# Designing a minibinder against an archaeal ParE toxin

The target is ParE, the toxin of an archaeal type II toxin–antitoxin system, parDE. Its binding site spans strands, helices and loops, and the binder is a helical protein of 92 residues.

Target sequence: MYGLERYPACDRSIKRKCRKNREMQDALEAKITEILQNPHAFKPLRAPLEGLRRVHVLKSFVLVYKINEARNVVELVNFLHHDEAY

Starting binder sequence: MKKSMSDNWKIILKKDIKILFKKYGGSDDLLKKAIDVVDNTPDNDMVAIQSKITKLFQSEPGVDAILYEKVISLLGAMMKALIYEQEEEDEQ

Predicted complex (target, then binder):
Amino acid sequence: MYGLERYPACDRSIKRKCRKNREMQDALEAKITEILQNPHAFKPLRAPLEGLRRVHVLKSFVLVYKINEARNVVELVNFLHHDEAY
Amino acid sequence: MKKSMSDNWKIILKKDIKILFKKYGGSDDLLKKAIDVVDNTPDNDMVAIQSKITKLFQSEPGVDAILYEKVISLLGAMMKALIYEQEEEDEQ
């Protein structure tokens, strides 16, 4: 079983997006559990995001993570909404 | 430029970092260090920029908290744009 760590940007985003939103909180928790059970199941990203993987949460969000094999840890990098600017 | 985000992301990111520093009063010295982080990070490793910028801003006294938040948000927005561009490519 992999450990779980969160980058500061991801902690910030999760806190903001889950505030007073039980549906989001439950969906995110389920996806994190799914990732920890099989971190390699989700498609890896290509350059310039090499080493990262992403999973969709609900319809409009992505959870970005990487696998630190040396430390046996899943690192949650960011939690992003489709409509964030660019 | 109308090319893909993946072809131009460093150019776009550096331009927008400069705009944020001008708007929120960031020092020229910190700006140079932030731009050097982008330039010196391998083109395939955008996430390393997020980590290095975080460390840079935490190590510099007197950094405006709003500027820090805006730069971190910009990095997230760029990451999101790159992810969805790759999804569009995969759906083609």

All structures and binding outcomes here are computer predictions, scored from a modelled interface rather than measured. Each mutant is built on, and compared with, the best design so far, called the current lead.

## Mutant 1: L74D/L82V/Y84I

L74D/L82V/Y84I leaves predicted binding about unchanged, so the starting design stays the lead. In binder helix 4, Asp74 hydrogen-bonds to target Tyr86 where leucine packed, and Val82 still meets target Pro48 and Leu49. Ile84 keeps tyrosine's contact with target His82 but loses His56 and Val62, suggesting that the ring is dispensable.

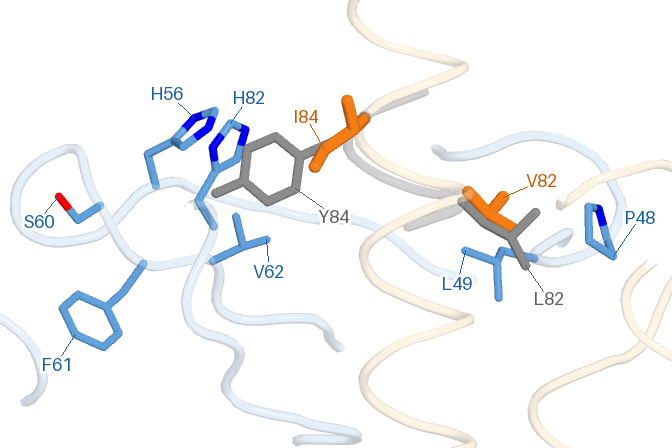
Y84I and L82V near target Pro48, Leu49, His56, Val62 and His82, with old side chains gray, new ones orange and target residues blue. Here and below, any dashes link polar atoms that lie close in one sampled model; the discussion ignores those that don't recur across predictions.

## Mutant 2: M46Q/E87S

M46Q/E87S is expected to be a much weaker binder. Gln46, in helix 3, preserves methionine's contacts with target Pro48 and Leu49, though it is more polar. Ser87, in helix 4, reduces glutamate's salt bridge with target Arg54 to a hydrogen bond and loses His56. Either change could be costly.

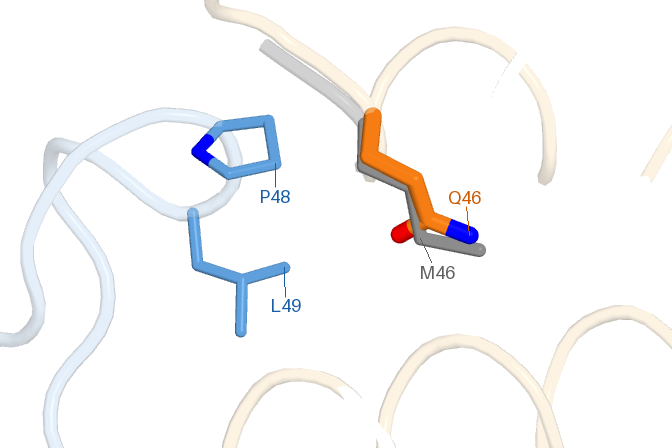
M46Q beside target Pro48 and Leu49.

## Mutant 3: N44G/M78F/Q86W

With N44G/M78F/Q86W, the modelled interface deteriorates sharply. Originally, the binder's loop residue Asn44 hydrogen-bonds to target Glu50, Met78 packs against target Tyr86, and Gln86 bonds to the backbone of target Arg46. The new rings may crowd the site, but the model cannot place this mutant reliably, leaving the cause open.

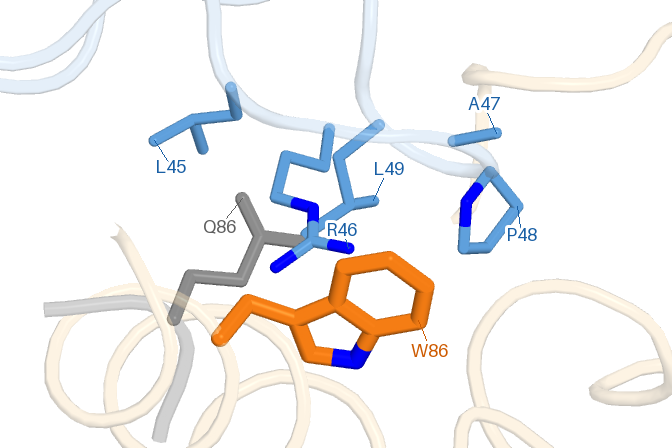
Q86W beside the target loop from Leu45 to Leu49.

## Mutant 4: E69D/M78V

E69D/M78V is predicted to boost binding and becomes the current lead. Both mutations shorten helix 4 side chains. Asp69 retains the salt bridges to target Arg12 and Arg16 and adds a backbone hydrogen bond to Arg12, while Val78 only grazes target Tyr86. Binder Ile72 and Met79 gain packing against target Arg12 and Leu49, respectively, so the helix may sit more snugly.

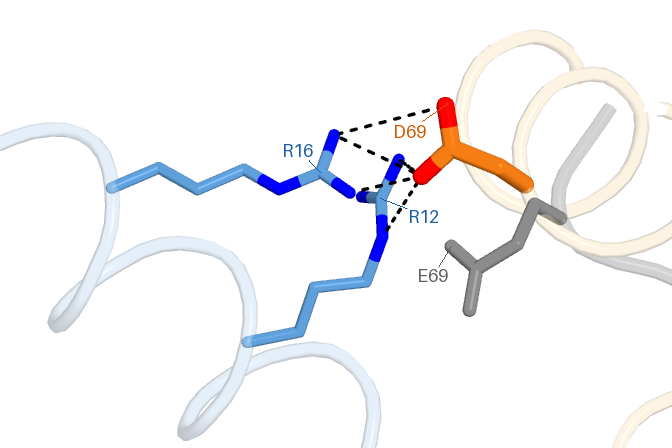
E69D with target Arg12 and Arg16.

## Mutant 5: M46L/D69S/E87Y

M46L/D69S/E87Y is far inferior by the score. Leu46 reproduces methionine's contacts. Ser69 hydrogen-bonds to target Arg12 and Tyr87 to target Arg54 and His56, but the salt bridges from both positions vanish. Neutral hydrogen bonds seem a poor substitute for charge pairing on this basic surface.

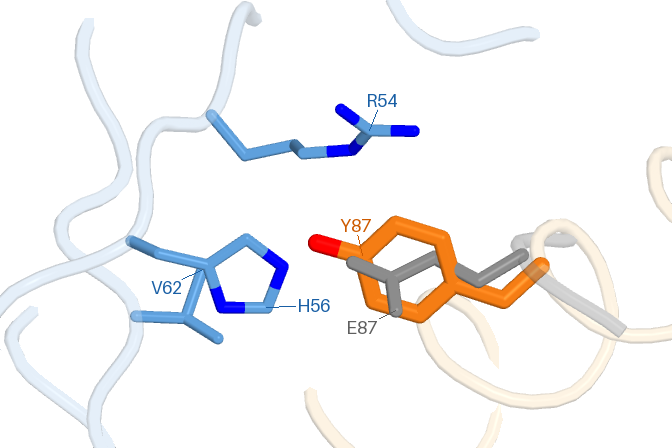
E87Y near target Arg54, His56 and Val62.

## Mutant 6: S51I/S73E

S51I/S73E scores level with the current lead and is not kept. Ile51, in helix 3, packs against target Tyr7, which serine hardly reached. Glu73 replaces a hydrogen bond to target Arg12 with salt bridges to Arg12 and Arg16. Binder Asp69 already pairs with these arginines, so another acid may add little.

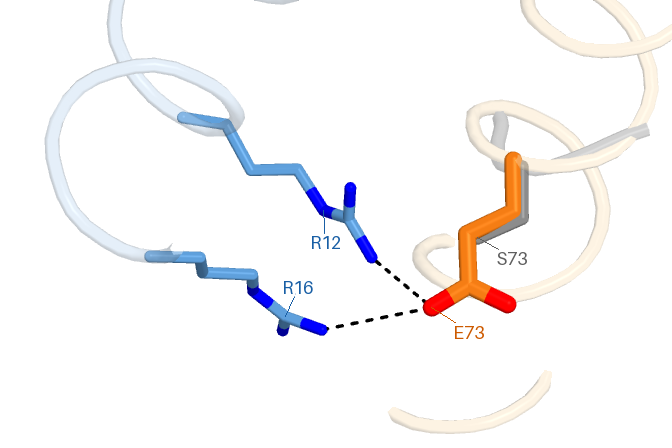
S73E with target Arg12 and Arg16.

## Mutant 7: N44L/I72Y

N44L/I72Y is predicted to diminish binding greatly. Leu44 packs against target Pro48, which asparagine merely brushed, and Tyr72 meets target Ala9 and Arg12 as isoleucine did. Elsewhere, binder Trp9 loses its packing and Met46 its backbone hydrogen bond with target Pro48, and binder Val47 leaves target Val77. The new side chains may disturb how the binder seats.

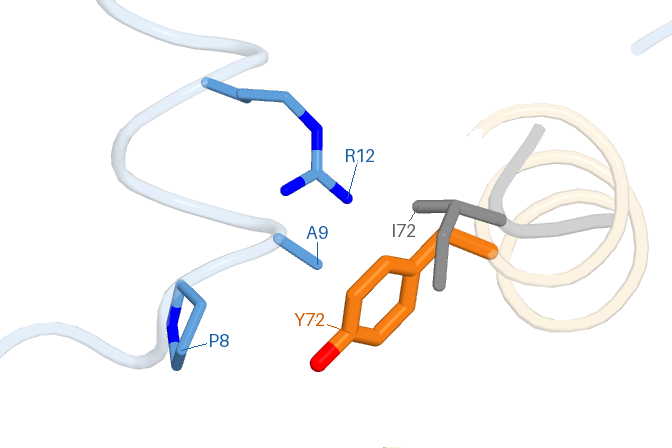
I72Y near target Pro8, Ala9 and Arg12.

## Mutant 8: V47L/I72L

The modelled interface improves with V47L/I72L, which takes over as the current lead. Leu47, in helix 3, keeps valine's contacts with target Leu52 and Val77 and also reaches Tyr7, plausibly filling this hydrophobic patch better. Leu72 stays against target Arg12 but releases Ala9. Their separate contributions are unknown.

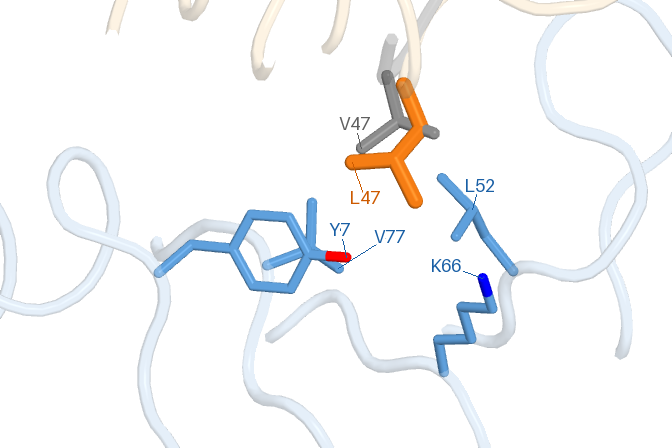
V47L among target Tyr7, Leu52, Lys66 and Val77.

## Mutant 9: L74F/D90W

L74F/D90W is expected to be a weaker binder. Phe74 packs against target Tyr86 as leucine did. Near the binder's C-terminus, Trp90 lies against target Lys43, Leu45 and Arg54 but forfeits aspartate's salt bridges to Lys43 and Arg46. The added packing apparently does not repay the lost charge.

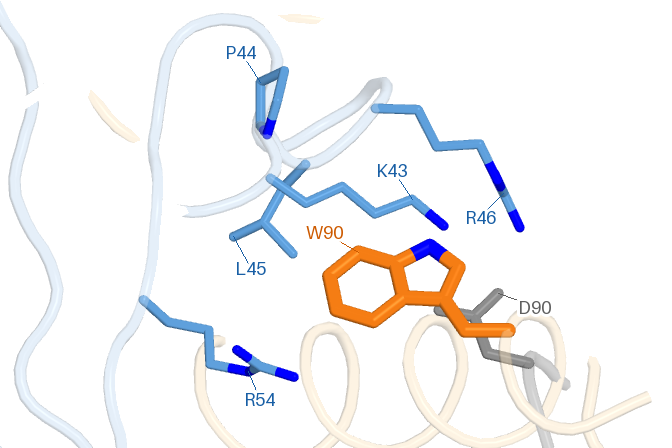
D90W near target Lys43, Leu45, Arg46 and Arg54.

## Mutant 10: E89Q/D90Y

By the score, E89Q/D90Y is inferior. Gln89 turns a salt bridge with target Arg46 into a hydrogen bond, and Tyr90 finds no lasting partner. The binder's tail thus loses its charge pairing with the target's Lys43–Arg46 loop, the likely source of the decline.

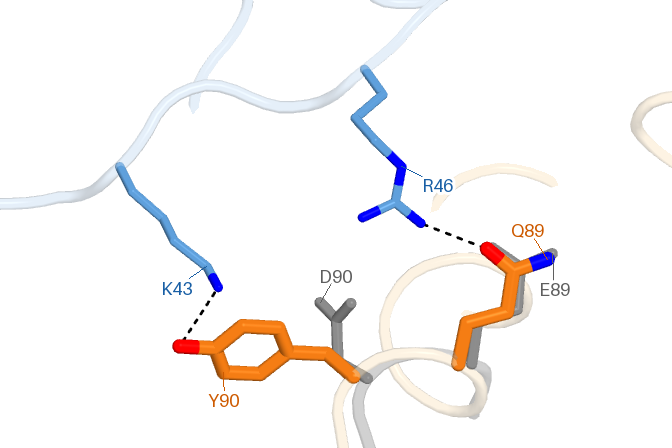
E89Q and D90Y near target Lys43 and Arg46.

## Mutant 11: W9H/L82D/E87Q

W9H/L82D/E87Q is predicted to diminish binding severely, and no dependable complex emerges. In the current lead, Trp9 of helix 1 and Leu82 both cover target Pro48, while Glu87 pairs with target Arg54. Placing an acid against a nonpolar loop while neutralizing the one beside an arginine could spoil both patches.

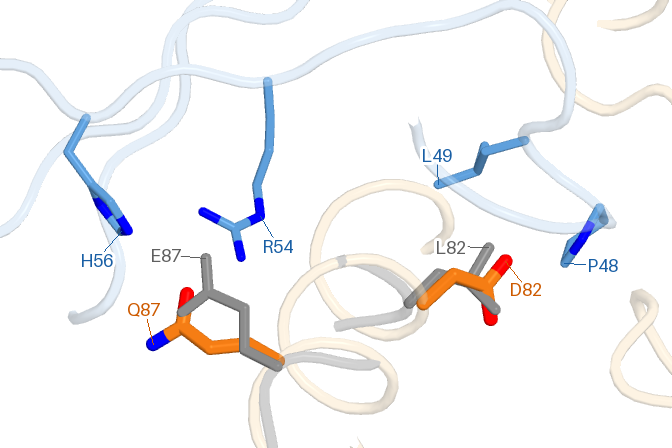
L82D and E87Q near target Pro48, Leu49, Arg54 and His56.

## Mutant 12: W9H/D45Y/Q50R

W9H/D45Y/Q50R is expected to be a far weaker binder, and its placement is uncertain too. Besides replacing Trp9 and the loop residue Asp45, which only skims target Pro48, it removes Gln50, which hydrogen-bonds to target Asn78 and the Val77 backbone. Arginine may fit poorly there, although W9H, shared with mutant 11, is also suspect.

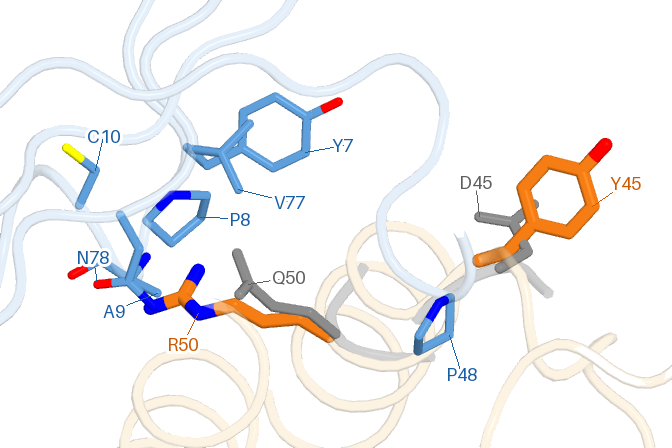
D45Y and Q50R laid onto the current lead's pose, near target Ala9, Pro48, Val77 and Asn78.

## Mutant 13: K2P/K80M/Y84K

K2P/K80M/Y84K is superior by the score and becomes the current lead. Binder position 2 makes no persistent contact before or after. Met80 gives up lysine's hydrogen bonds to the target backbone but packs against Val62, Leu80, His81, His82 and Ala85, a surface that probably suits an uncharged chain. Lys84 contacts target Ala85 where tyrosine met His82. Binder Val78 and Ala81 now pack against target Tyr86, and Ala77 gains a backbone hydrogen bond with it.

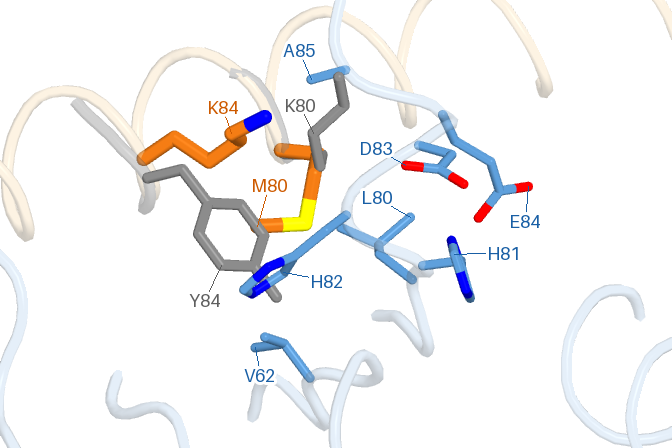
K80M and Y84K near target Val62 and the stretch from Leu80 to Ala85.

## Mutant 14: N44M/Q86E/D90Y

The modelled interface deteriorates under N44M/Q86E/D90Y. Met44 adds packing against target Ala47, and Glu86 keeps glutamine's hydrogen bond to the target Arg46 backbone. Tyr90 still touches target Lys43 but cannot form aspartate's salt bridges, again suggesting a preference for an acid here.

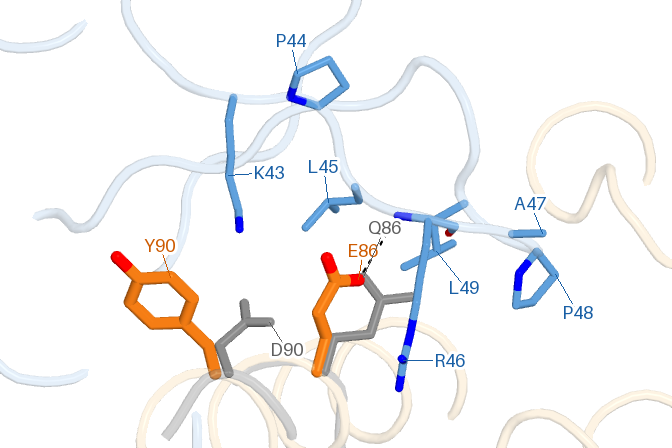
Q86E and D90Y along the target loop from Lys43 to Leu49.

## Mutant 15: I12Q/L47I

I12Q/L47I is predicted to diminish binding. Gln12, in helix 1, keeps packing against target Tyr86 and adds a backbone hydrogen bond, while Ile47 meets the same partners as leucine. Binder Met79 does lose target Leu49, but the contacts give no clear explanation.

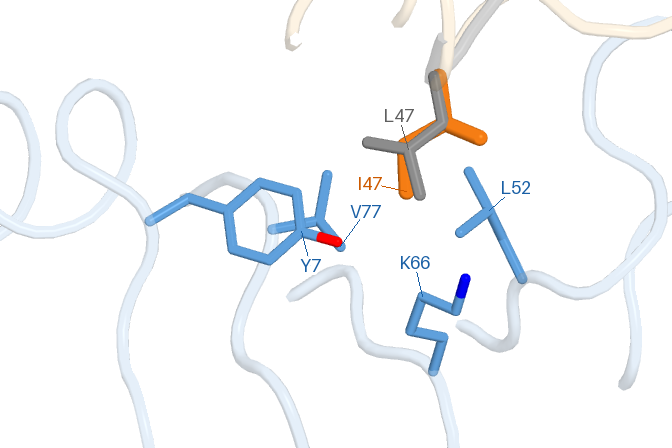
L47I among target Tyr7, Leu52, Lys66 and Val77.

## Mutant 16: D69E/K84A

D69E/K84A makes little difference to predicted binding, and the lead stands. Glu69 maintains the salt bridges to target Arg12 and Arg16, so charge seems to matter more than length. Ala84 loses lysine's contact with target Ala85, which binder Ala81 picks up. This tolerance hints that Lys84 contributed little to mutant 13's gain.

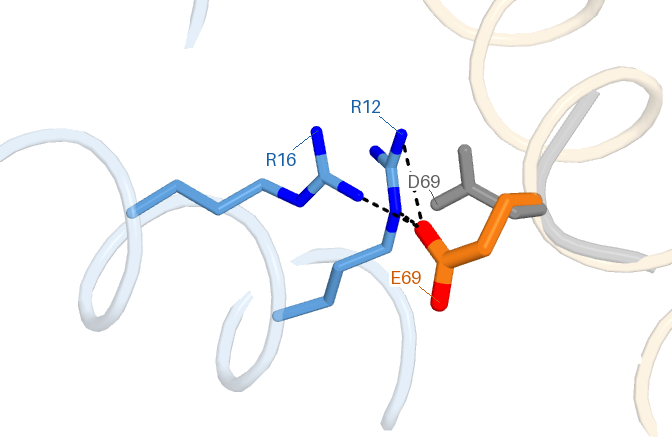
D69E with target Arg12 and Arg16.

## Mutant 17: N44M/L74M/D90W

A weaker binder is expected from N44M/L74M/D90W. Met44 scarcely reaches target Pro48, and Met74 loses leucine's packing against target Tyr86. Trp90 again trades salt bridges for packing, while binder Glu87 loses its hydrogen bond to target His56. These losses may share the blame.

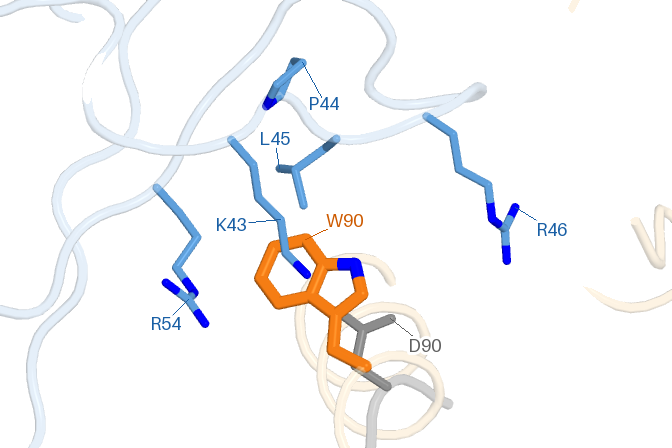
D90W near target Lys43, Leu45, Arg46 and Arg54.

## Mutant 18: S73D/E89K

S73D/E89K scores about the same and is not carried forward. Asp73 gains salt bridges to target Arg12 and Arg16, while Lys89 loses glutamate's bridge to target Arg46. The effects may cancel, although mutant 6 suggests that both could simply be small.

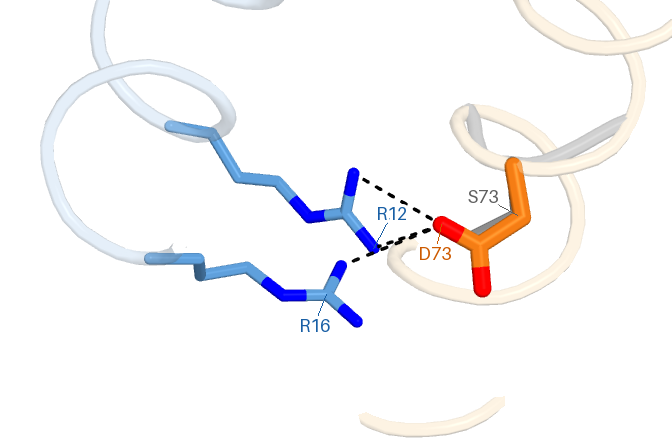
S73D with target Arg12 and Arg16.

## Mutant 19: L47M/A77L/E89L

With L47M/A77L/E89L, the modelled interface deteriorates. Met47 retains leucine's partners, and Leu89 drops the salt bridge to target Arg46. Leu77 loses alanine's packing and backbone hydrogen bond with target Tyr86, and binder Ala81 also loses that tyrosine. Extra bulk at position 77 plausibly pushes the target's terminal residue away.

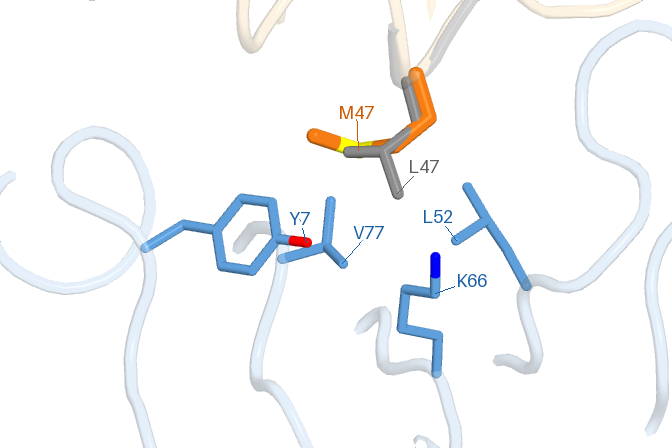
L47M among target Tyr7, Leu52, Lys66 and Val77.

## What the target wants from a binder

The best design is mutant 13, carrying K2P/V47L/E69D/I72L/M78V/K80M/Y84K. It is far superior to the start by the score, and its interface is modelled with confidence.

Final binder sequence: MPKSMSDNWKIILKKDIKILFKKYGGSDDLLKKAIDVVDNTPDNDMLAIQSKITKLFQSEPGVDAILYDKVLSLLGAVMMALIKEQEEEDEQ

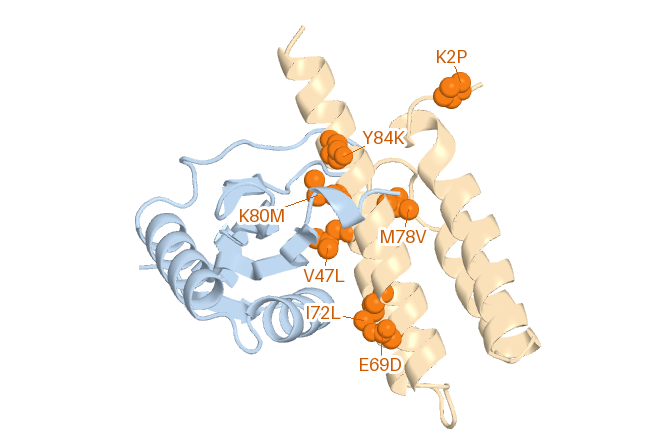
The final complex, with the target pale blue, the binder pale orange and side chains that differ from the start as orange spheres.

Because mutations were tested in groups, preferences at single positions are inferences. The predictions favor a hydrophobic center: binder Leu47 against target Tyr7, Leu52 and Val77, with Met79 and Met80 over the target's strands. Binder Trp9, Met46 and Leu82 cover the target's Pro48–Leu49 loop, and Gln50 bonds to the backbone of target Val77. Around target Tyr86, the favored arrangement is nonpolar packing from binder Ile12, Leu74 and Val78, with a small alanine at 77.

The predictions also favor acids at binder position 69 for target Arg12 and Arg16, at 87 for Arg54, and at 90 for Lys43 and Arg46. Binder positions 73 and 84 appear tolerant, and the charge at 89 seems less critical. They disfavor replacing the key acids with neutral or aromatic residues, making the cover over target Pro48 more polar, and adding bulk at binder positions 72 or 77.